A tyrosine on a short loop, between a lysine-bearing helix and a β-strand, was the most distinctive residue of this site. The target was an ACT domain-containing protein from the Cyanobacteriota/Melainabacteria group, and the binder was a nanobody, numbered here sequentially along its chain.

Target sequence: MRFTLEVTMTNSEGALERLLGRLRQRGFGILALNADVSGDYASLGARITVESMRPVEAALKQIAKLYDVEQVKVHHAEQEHAKRQNQPAELCLSL

Starting nanobody: QVQLQESGGGLVQAGGSLRLSCAASGRTDNILIMGWYRQAPGKERELVATIDSDGDTNYADSVRGRFTIARDNAKNTVYLQMNSLNPEDTAVYYCNAKALGPSGLSADSYWGQGTQVTVSS

In silico complex, binder last:
């Protein structure tokens, strides 16, 4: 199954690497990653598309236990091509 | 929601000890991890110690061997035993909990109000 995790975290040294490593160690394949630093450079936002046979709740629990992580949200992979009428800038899937 | 109440801060001489307490209330069944953070004036908030629902602990290098985090059998209160305190430990100490939201599709941080610890030389 495929899910998107939106993670808000402290922009500390190694934070992103710890996040990605924990996901892979726990059996979540990383298909896509987009990360942006906040304007004041204190925070990091990461959007990560993962694929696994494991339930997404397991990924969320593991990510929430990382001390860098302030918040995590799960979005299911967007439905496929059917959602889009408004948004060139929102094109998230081109299959 | 989760509410956190810290207590146990105060003034202590260098080399002394303090024990901080954090009682959690509200929706406590979904707490994944609790911990202590601190912030000195003009500095960023930093990790001190965490304890998760399995009992696994983590400590910042600056406090390892001096501080001990533990959880009460009631599961809703964590303690930070602080020994061998030095002036660099002076900060506001905040309790934090990370808990699942009602849908199970998010996890958020909850913070206490903070308790002042001052270590005099």
């Amino acid at each position: 199954m495929r899910f998107t995790l939106e993670v808000t975290m402290t922009n500390s040294e190694g934070a992103l690497e710890r996040l990605l490593g924990r996901l892979r160690q726990r059996g979540f394949g990383i298909l896509a990653l987009n990360a942006d630093v906040s304007g004041d450079y204190a925070s990091l936002g990461a959007r990560i598309t993962v694929e696994s046979m494991r339930p997404v709740e397991a990924a969320l629990k593991q990510i929430a236990k990382l001390y860098d992580v302030e918040q995590v949200k799960v979005h299911h992979a967007e439905q496929e091509h059917a959602k889009r009428q408004n948004q060139p800038a929102e094109l998230c899937l081109s299959l | 929601q989760v509410q956190l109440q810290e207590s146990g801060g105060g003034l202590v001489q260098a080399g002394g000890s303090l024990r901080l307490s954090c009682a959690a209330s509200g929706r406590t069944d979904n707490i994944l991890i609790m911990g202590w953070y601190r912030q000195a004036p003009g500095k960023e908030r930093e990790l001190v110690a965490t304890i998760d629902s399995d009992g696994d602990t983590n400590y910042a290098d600056s406090v390892r061997g001096r501080f001990t985090i533990a959880r009460d059998n009631a599961k809703n209160t964590v303690y930070l035993q602080m020994n061998s305190l030095n002036p660099e430990d002076t900060a506001v100490y905040y309790c934090n909990a990370k808990a699942l939201g009602p849908s199970g599709l998010s996890a958020d941080s909850y913070w206490g109000q903070g308790t002042q610890v001052t270590v005099s030389s």

Every complex was a predicted structure, and every effect on binding was computed from those models rather than measured.

At the start, CDR3 ran along the target strand, making backbone hydrogen bonds to E70, V72 and V74. CDR1 and CDR2 faced the target helix at K61 and K65, while the binder's framework L47 rested against that tyrosine, Y67. Each mutant was made from, and compared with, the parent sequence, meaning the best design up to that point.

The first mutation was L105V in CDR3, where the leucine lay against target V74 and shared a backbone hydrogen bond with it. Introducing L105V was predicted to lower binding. Valine kept the hydrogen bond but lost the side-chain contact, probably because it was one carbon too short to reach.

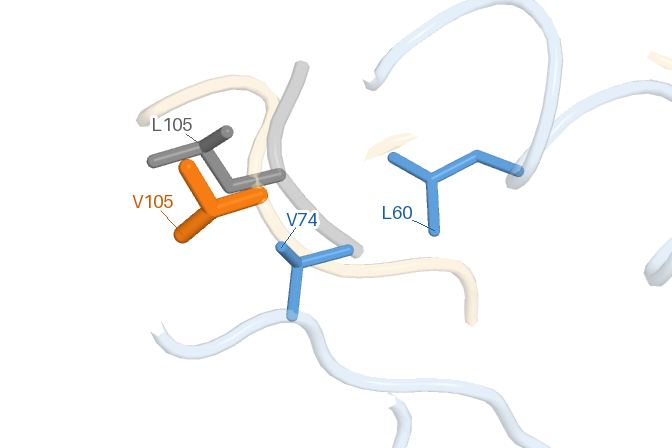
L105V near target L60 and V74, with the old side chain in gray, the new one in orange and target residues in blue. Here and below, any dashes link polar atoms that lie close in one sampled model; the description keeps to bonds found in a majority of the models.

A107D altered a CDR3 alanine whose backbone paired with target V72. In the prediction, it rendered the binder far less potent than the parent sequence. No reliable docking emerged, so there were no new contacts to read. A carboxylate would likely be costly to bury beside the nonpolar L60, A64 and V72 of the target.

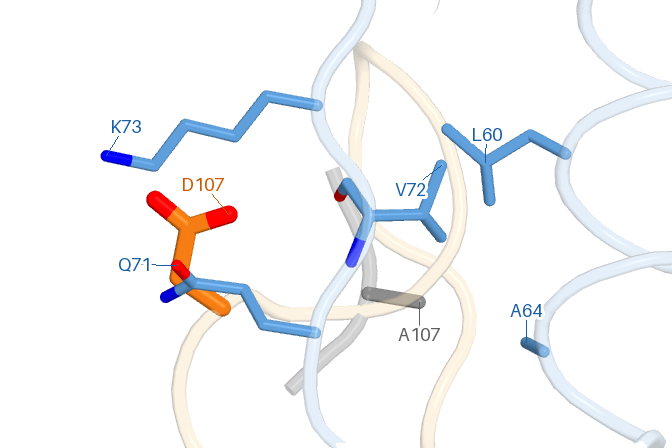
A107D, overlaid on the parent pose, with target L60, A64 and V72.

In CDR1, L32Y replaced a leucine that leaned on target K61. All told, this variant was expected to bind much more weakly. The model could not place it with confidence, and I suspect that a rigid aromatic ring was too bulky for the space against the helix.

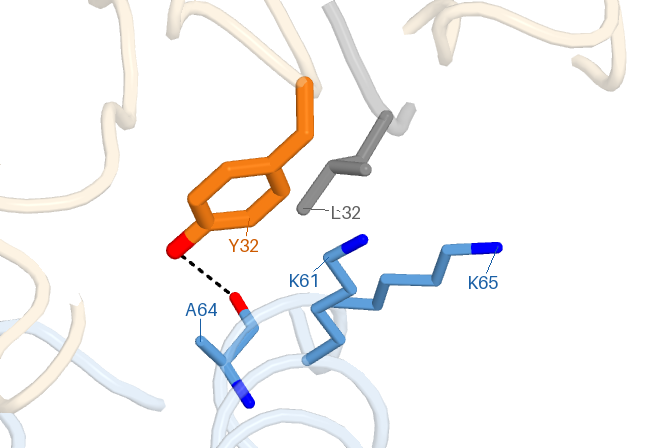
L32Y with target K61, A64 and K65.

Mutant S106L changed a CDR3 serine that touched target K73. Its predicted binding was greatly diminished, and the complex had no dependable arrangement. Leucine may have crowded the paired strands or disturbed the shape of the loop, though there were no contacts to confirm either idea.

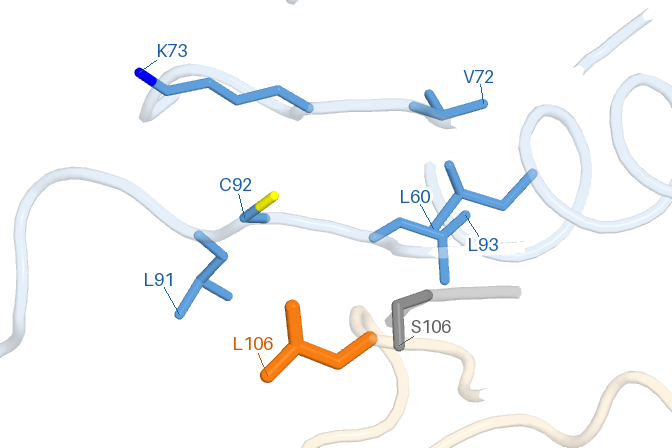
S106L with target L60, V72 and K73.

Next, CDR3 was changed by G104R and A107R together. The glycine had only grazed target L60, while the alanine made the backbone bond to target V72. What followed was a predicted impairment. The binder shifted, with R107 hydrogen bonding to the target backbone at A64, L66 and V69, and R104 finding no lasting partner. CDR1 gained contacts with target A64, K65 and Y67, but the backbone bonds to V72 and V74 and the packing against K73 and V74 disappeared. The new contacts apparently could not repay the lost strand pairing, although neither arginine could be blamed individually.

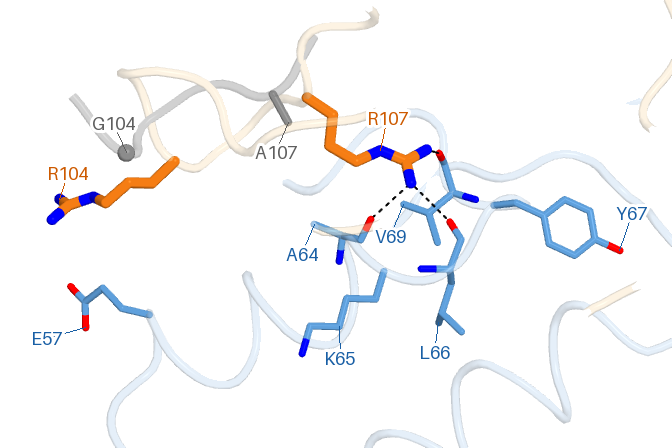
G104R and A107R, with the old binder overlaid on the new pose, near target A64, L66 and V69.

D108E lengthened a CDR3 aspartate that both touched and hydrogen bonded to target Q71. Introducing it was predicted to leave binding intact. Glutamate made the same interactions, presumably because the flexible glutamine could meet a carboxylate at either length.

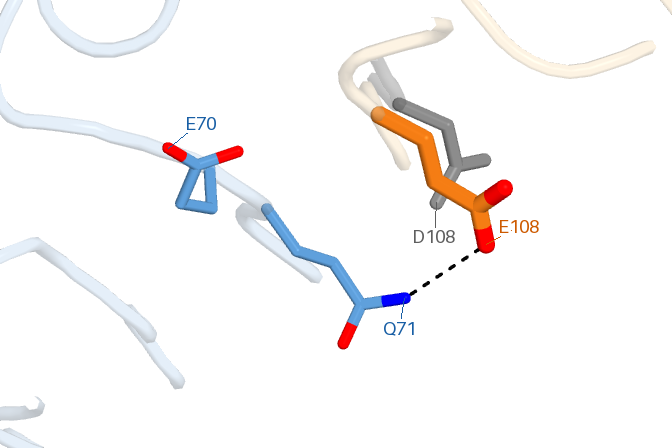
D108E with target E70 and Q71.

N58G removed a CDR2 side chain that just brushed target Y67. The modelled binder was about as potent as the parent sequence. Glycine made no consistent contact, and elsewhere a hydrogen bond to target E70 passed from binder W111 to S109. The asparagine had apparently contributed little.

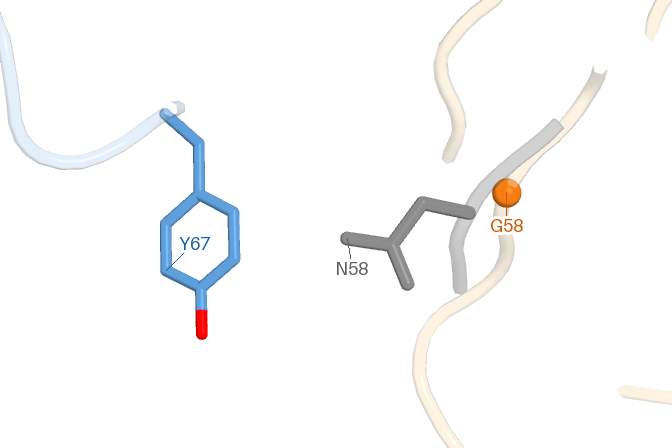
N58G beside target Y67.

S106D put an acid in place of the serine lying against target K73. All told, the variant was computed to bind no differently. Aspartate still touched the lysine but formed no salt bridge with it. A small polar side chain seemed acceptable here, and an opposite charge nearby brought no automatic reward.

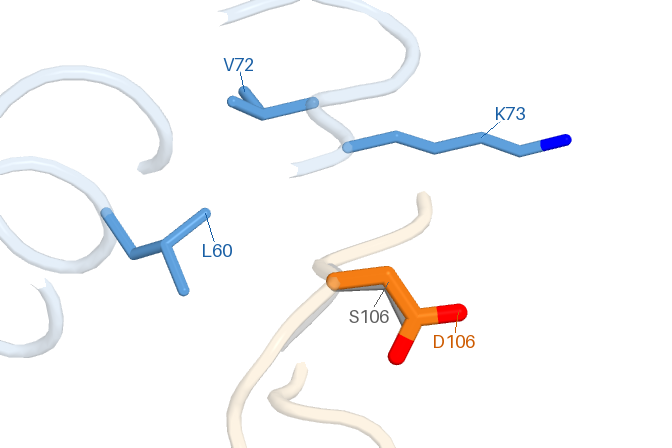
S106D with target L60, V72 and K73.

Mutant S53E/K98I combined a CDR2 change, at a serine that scarcely reached target K65, with a CDR3 change, at a lysine that hydrogen bonded to the target backbone at L66 and V69. Predicted binding was severely diminished, and no credible complex was obtained. Isoleucine has no amino group to offer those carbonyls, which was a plausible cause, but the two mutations were never separated.

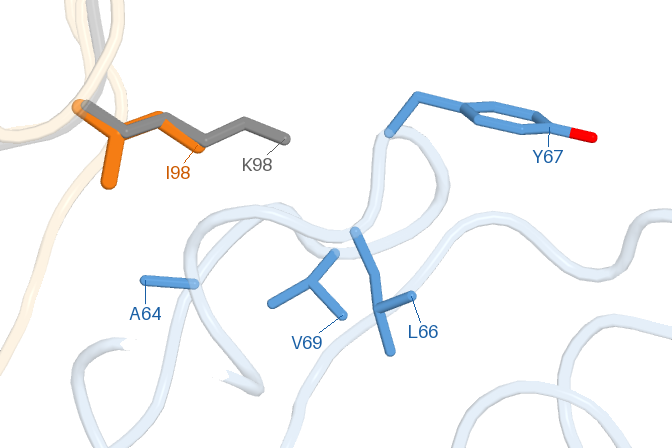
K98I with target A64, L66, Y67 and V69.

The binder was then changed by L32W, again at the leucine resting on target K61. A large impairment followed in the prediction. As with tyrosine, the binder found no convincing placement, which strengthened the inference that large rings did not fit against this stretch of helix.

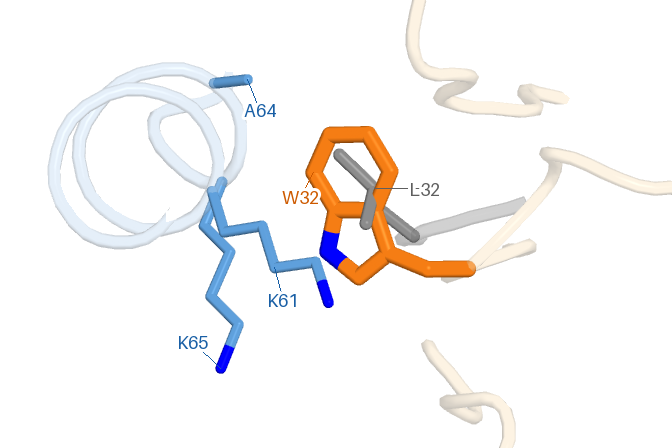
L32W with target K61, A64 and K65.

L32N exchanged that same leucine, and its contact with target K61, for a small amide. Introducing it was predicted to lower binding, though less drastically than the aromatics had. Asparagine hydrogen bonded to the backbone of target K61 and touched K65. The new bond may have been poor compensation for the lost packing along K61.

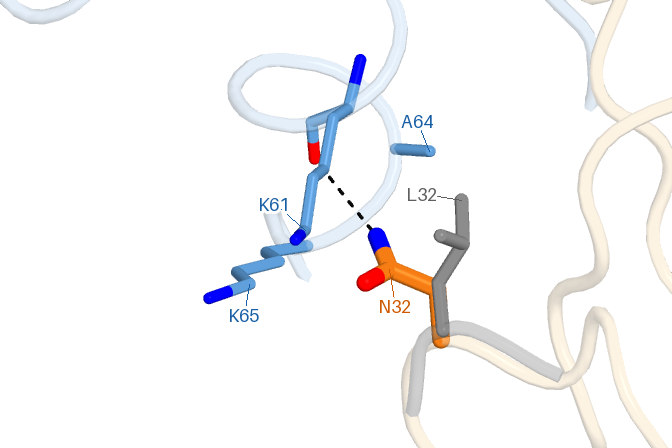
L32N with target K61, A64 and K65.

L32E and A107V came together, replacing the leucine on target K61 and the alanine paired with target V72. They rendered the binder far more potent in the prediction, and this mutant became the parent sequence. E32 lay across target K61, A64 and K65, without a salt bridge. V107 kept its backbone bond and now nestled against target L60, A64 and V72. Binder Y37 gained a hydrogen bond to the backbone of target Y67, and binder K98 settled against Y67 and V69. In exchange, S106 and D108 stopped packing against target K73 and Q71, and W111 lost its bond to target E70. Valine plausibly filled a hydrophobic recess that alanine had left open, while glutamate could follow the lysines' aliphatic stems and complement their charge. Neither was tested alone, so the gain belonged to the pair.

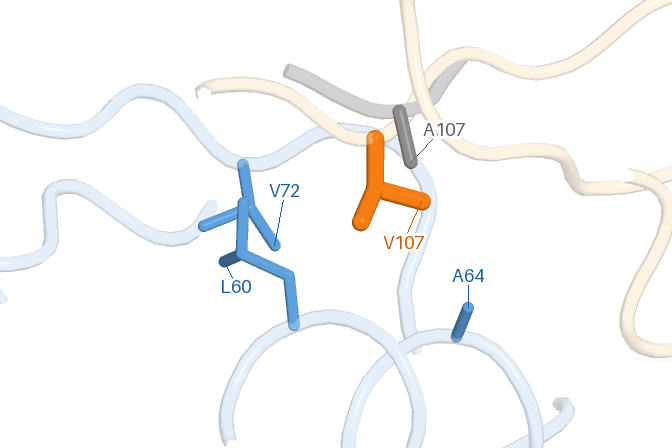
A107V with target L60, A64 and V72.

On this background, I33L altered a CDR1 isoleucine that touched target K65. All told, the variant was expected to bind more strongly, and it became the parent sequence, carrying E32 and V107 with it. Leucine kept the contact with K65 and also reached target Y67. Moving the branch one carbon outward probably let it span the lysine stem and the aromatic ring.

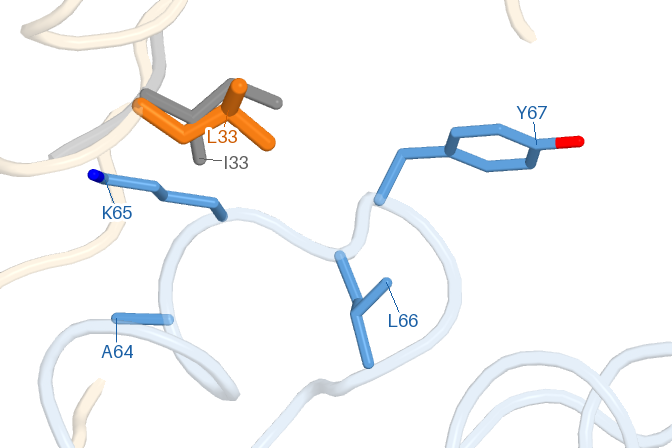
I33L with target A64, K65, L66 and Y67.

Mutant S106T added a methyl group to the CDR3 serine, which by now only skimmed target L60 and V72. Predicted binding was preserved. Threonine made glancing contact with both and with target K73, consistent with a position that tolerated small polar residues but gained little from them.

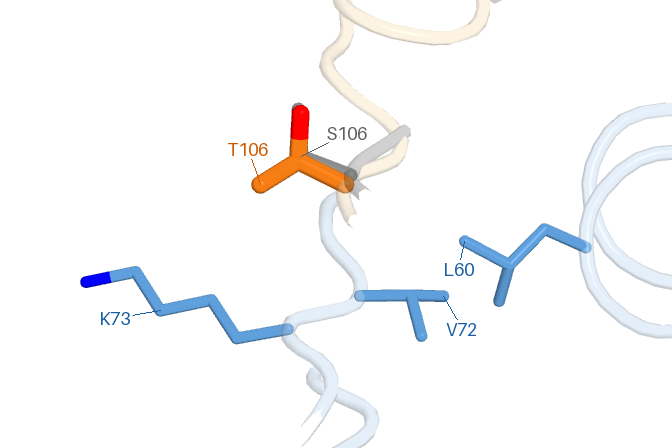
S106T with target L60, V72 and K73.

The binder was changed by E32D, shortening the glutamate that lay across target K61, A64 and K65. The computed result was an impairment. Aspartate kept A64 and K65 and even formed a salt bridge with the latter, as did binder S53 a hydrogen bond, but the contact with K61 was gone. Together with L32N, this suggested that reaching along K61 mattered more than adding polar bonds.

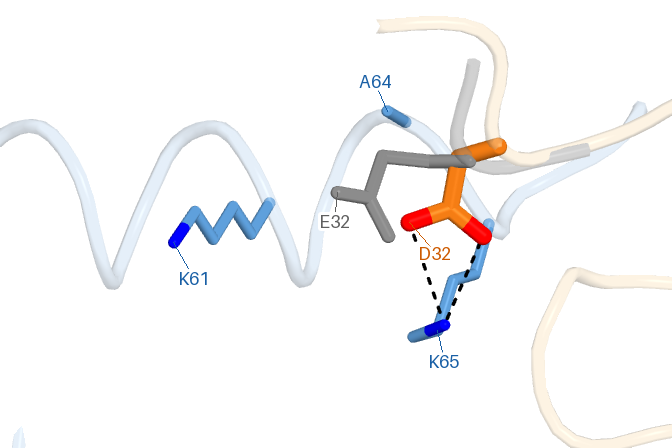
E32D with target K61, A64 and K65.

D52K and S106Y were combined, at a CDR2 aspartate that touched target K65 and at the serine skimming target L60 and V72. Introducing them was predicted to lower binding sharply, and no trustworthy docking remained. A lysine facing target K65 could have been repelled, and tyrosine could have been too large at 106, as leucine seemed to be. Either or both may have been responsible.

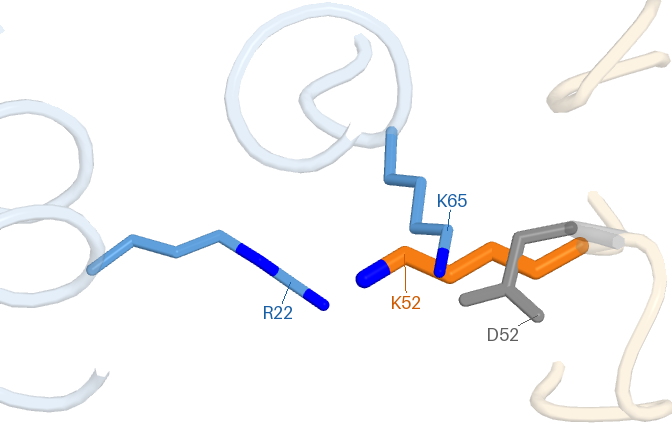
D52K, overlaid on the parent pose, with target R22 and K65.

The best design overall carried L32E, I33L and A107V. Its interface was modelled with confidence, and it was predicted to bind far better than the starting nanobody.

Final nanobody: QVQLQESGGGLVQAGGSLRLSCAASGRTDNIELMGWYRQAPGKERELVATIDSDGDTNYADSVRGRFTIARDNAKNTVYLQMNSLNPEDTAVYYCNAKALGPSGLSVDSYWGQGTQVTVSS

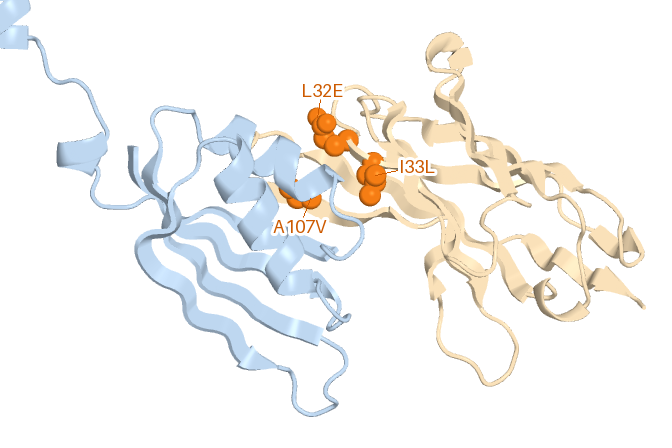
The whole final complex, with the target in pale blue, the binder in pale orange and side chains that differ from the start as orange spheres.

Against this target, the predictions favored a CDR3 whose backbone at 105, 107 and 109 paired with target V74, V72 and E70, supported by hydrophobic side chains. These were leucine rather than valine at 105, leucine at 100 against target L60 and K61, and valine at 107 against target L60, A64 and V72, though that valine was seen only alongside E32. Position 106 suited small polar residues, 108 accepted either acid opposite target Q71, and 58 could lose its side chain.

On the target helix, the models preferred a flexible, non-aromatic residue at binder position 32 long enough to lie along K61, and the best design kept acids at 52 and 54 facing K65. Around target Y67, it used leucine at 33 and 47, a hydrogen bond from Y37, and K98 bonding to the backbone of target V69.

The predictions argued against rings or short polar residues at 32, charge at 107 and bulk at 106. Removing K98 and reversing the charge at 52 also looked risky, although those changes, like arginine at 107, were tried only in pairs. Extra hydrogen bonds or salt bridges did not pay when they came at the expense of packing or strand pairing.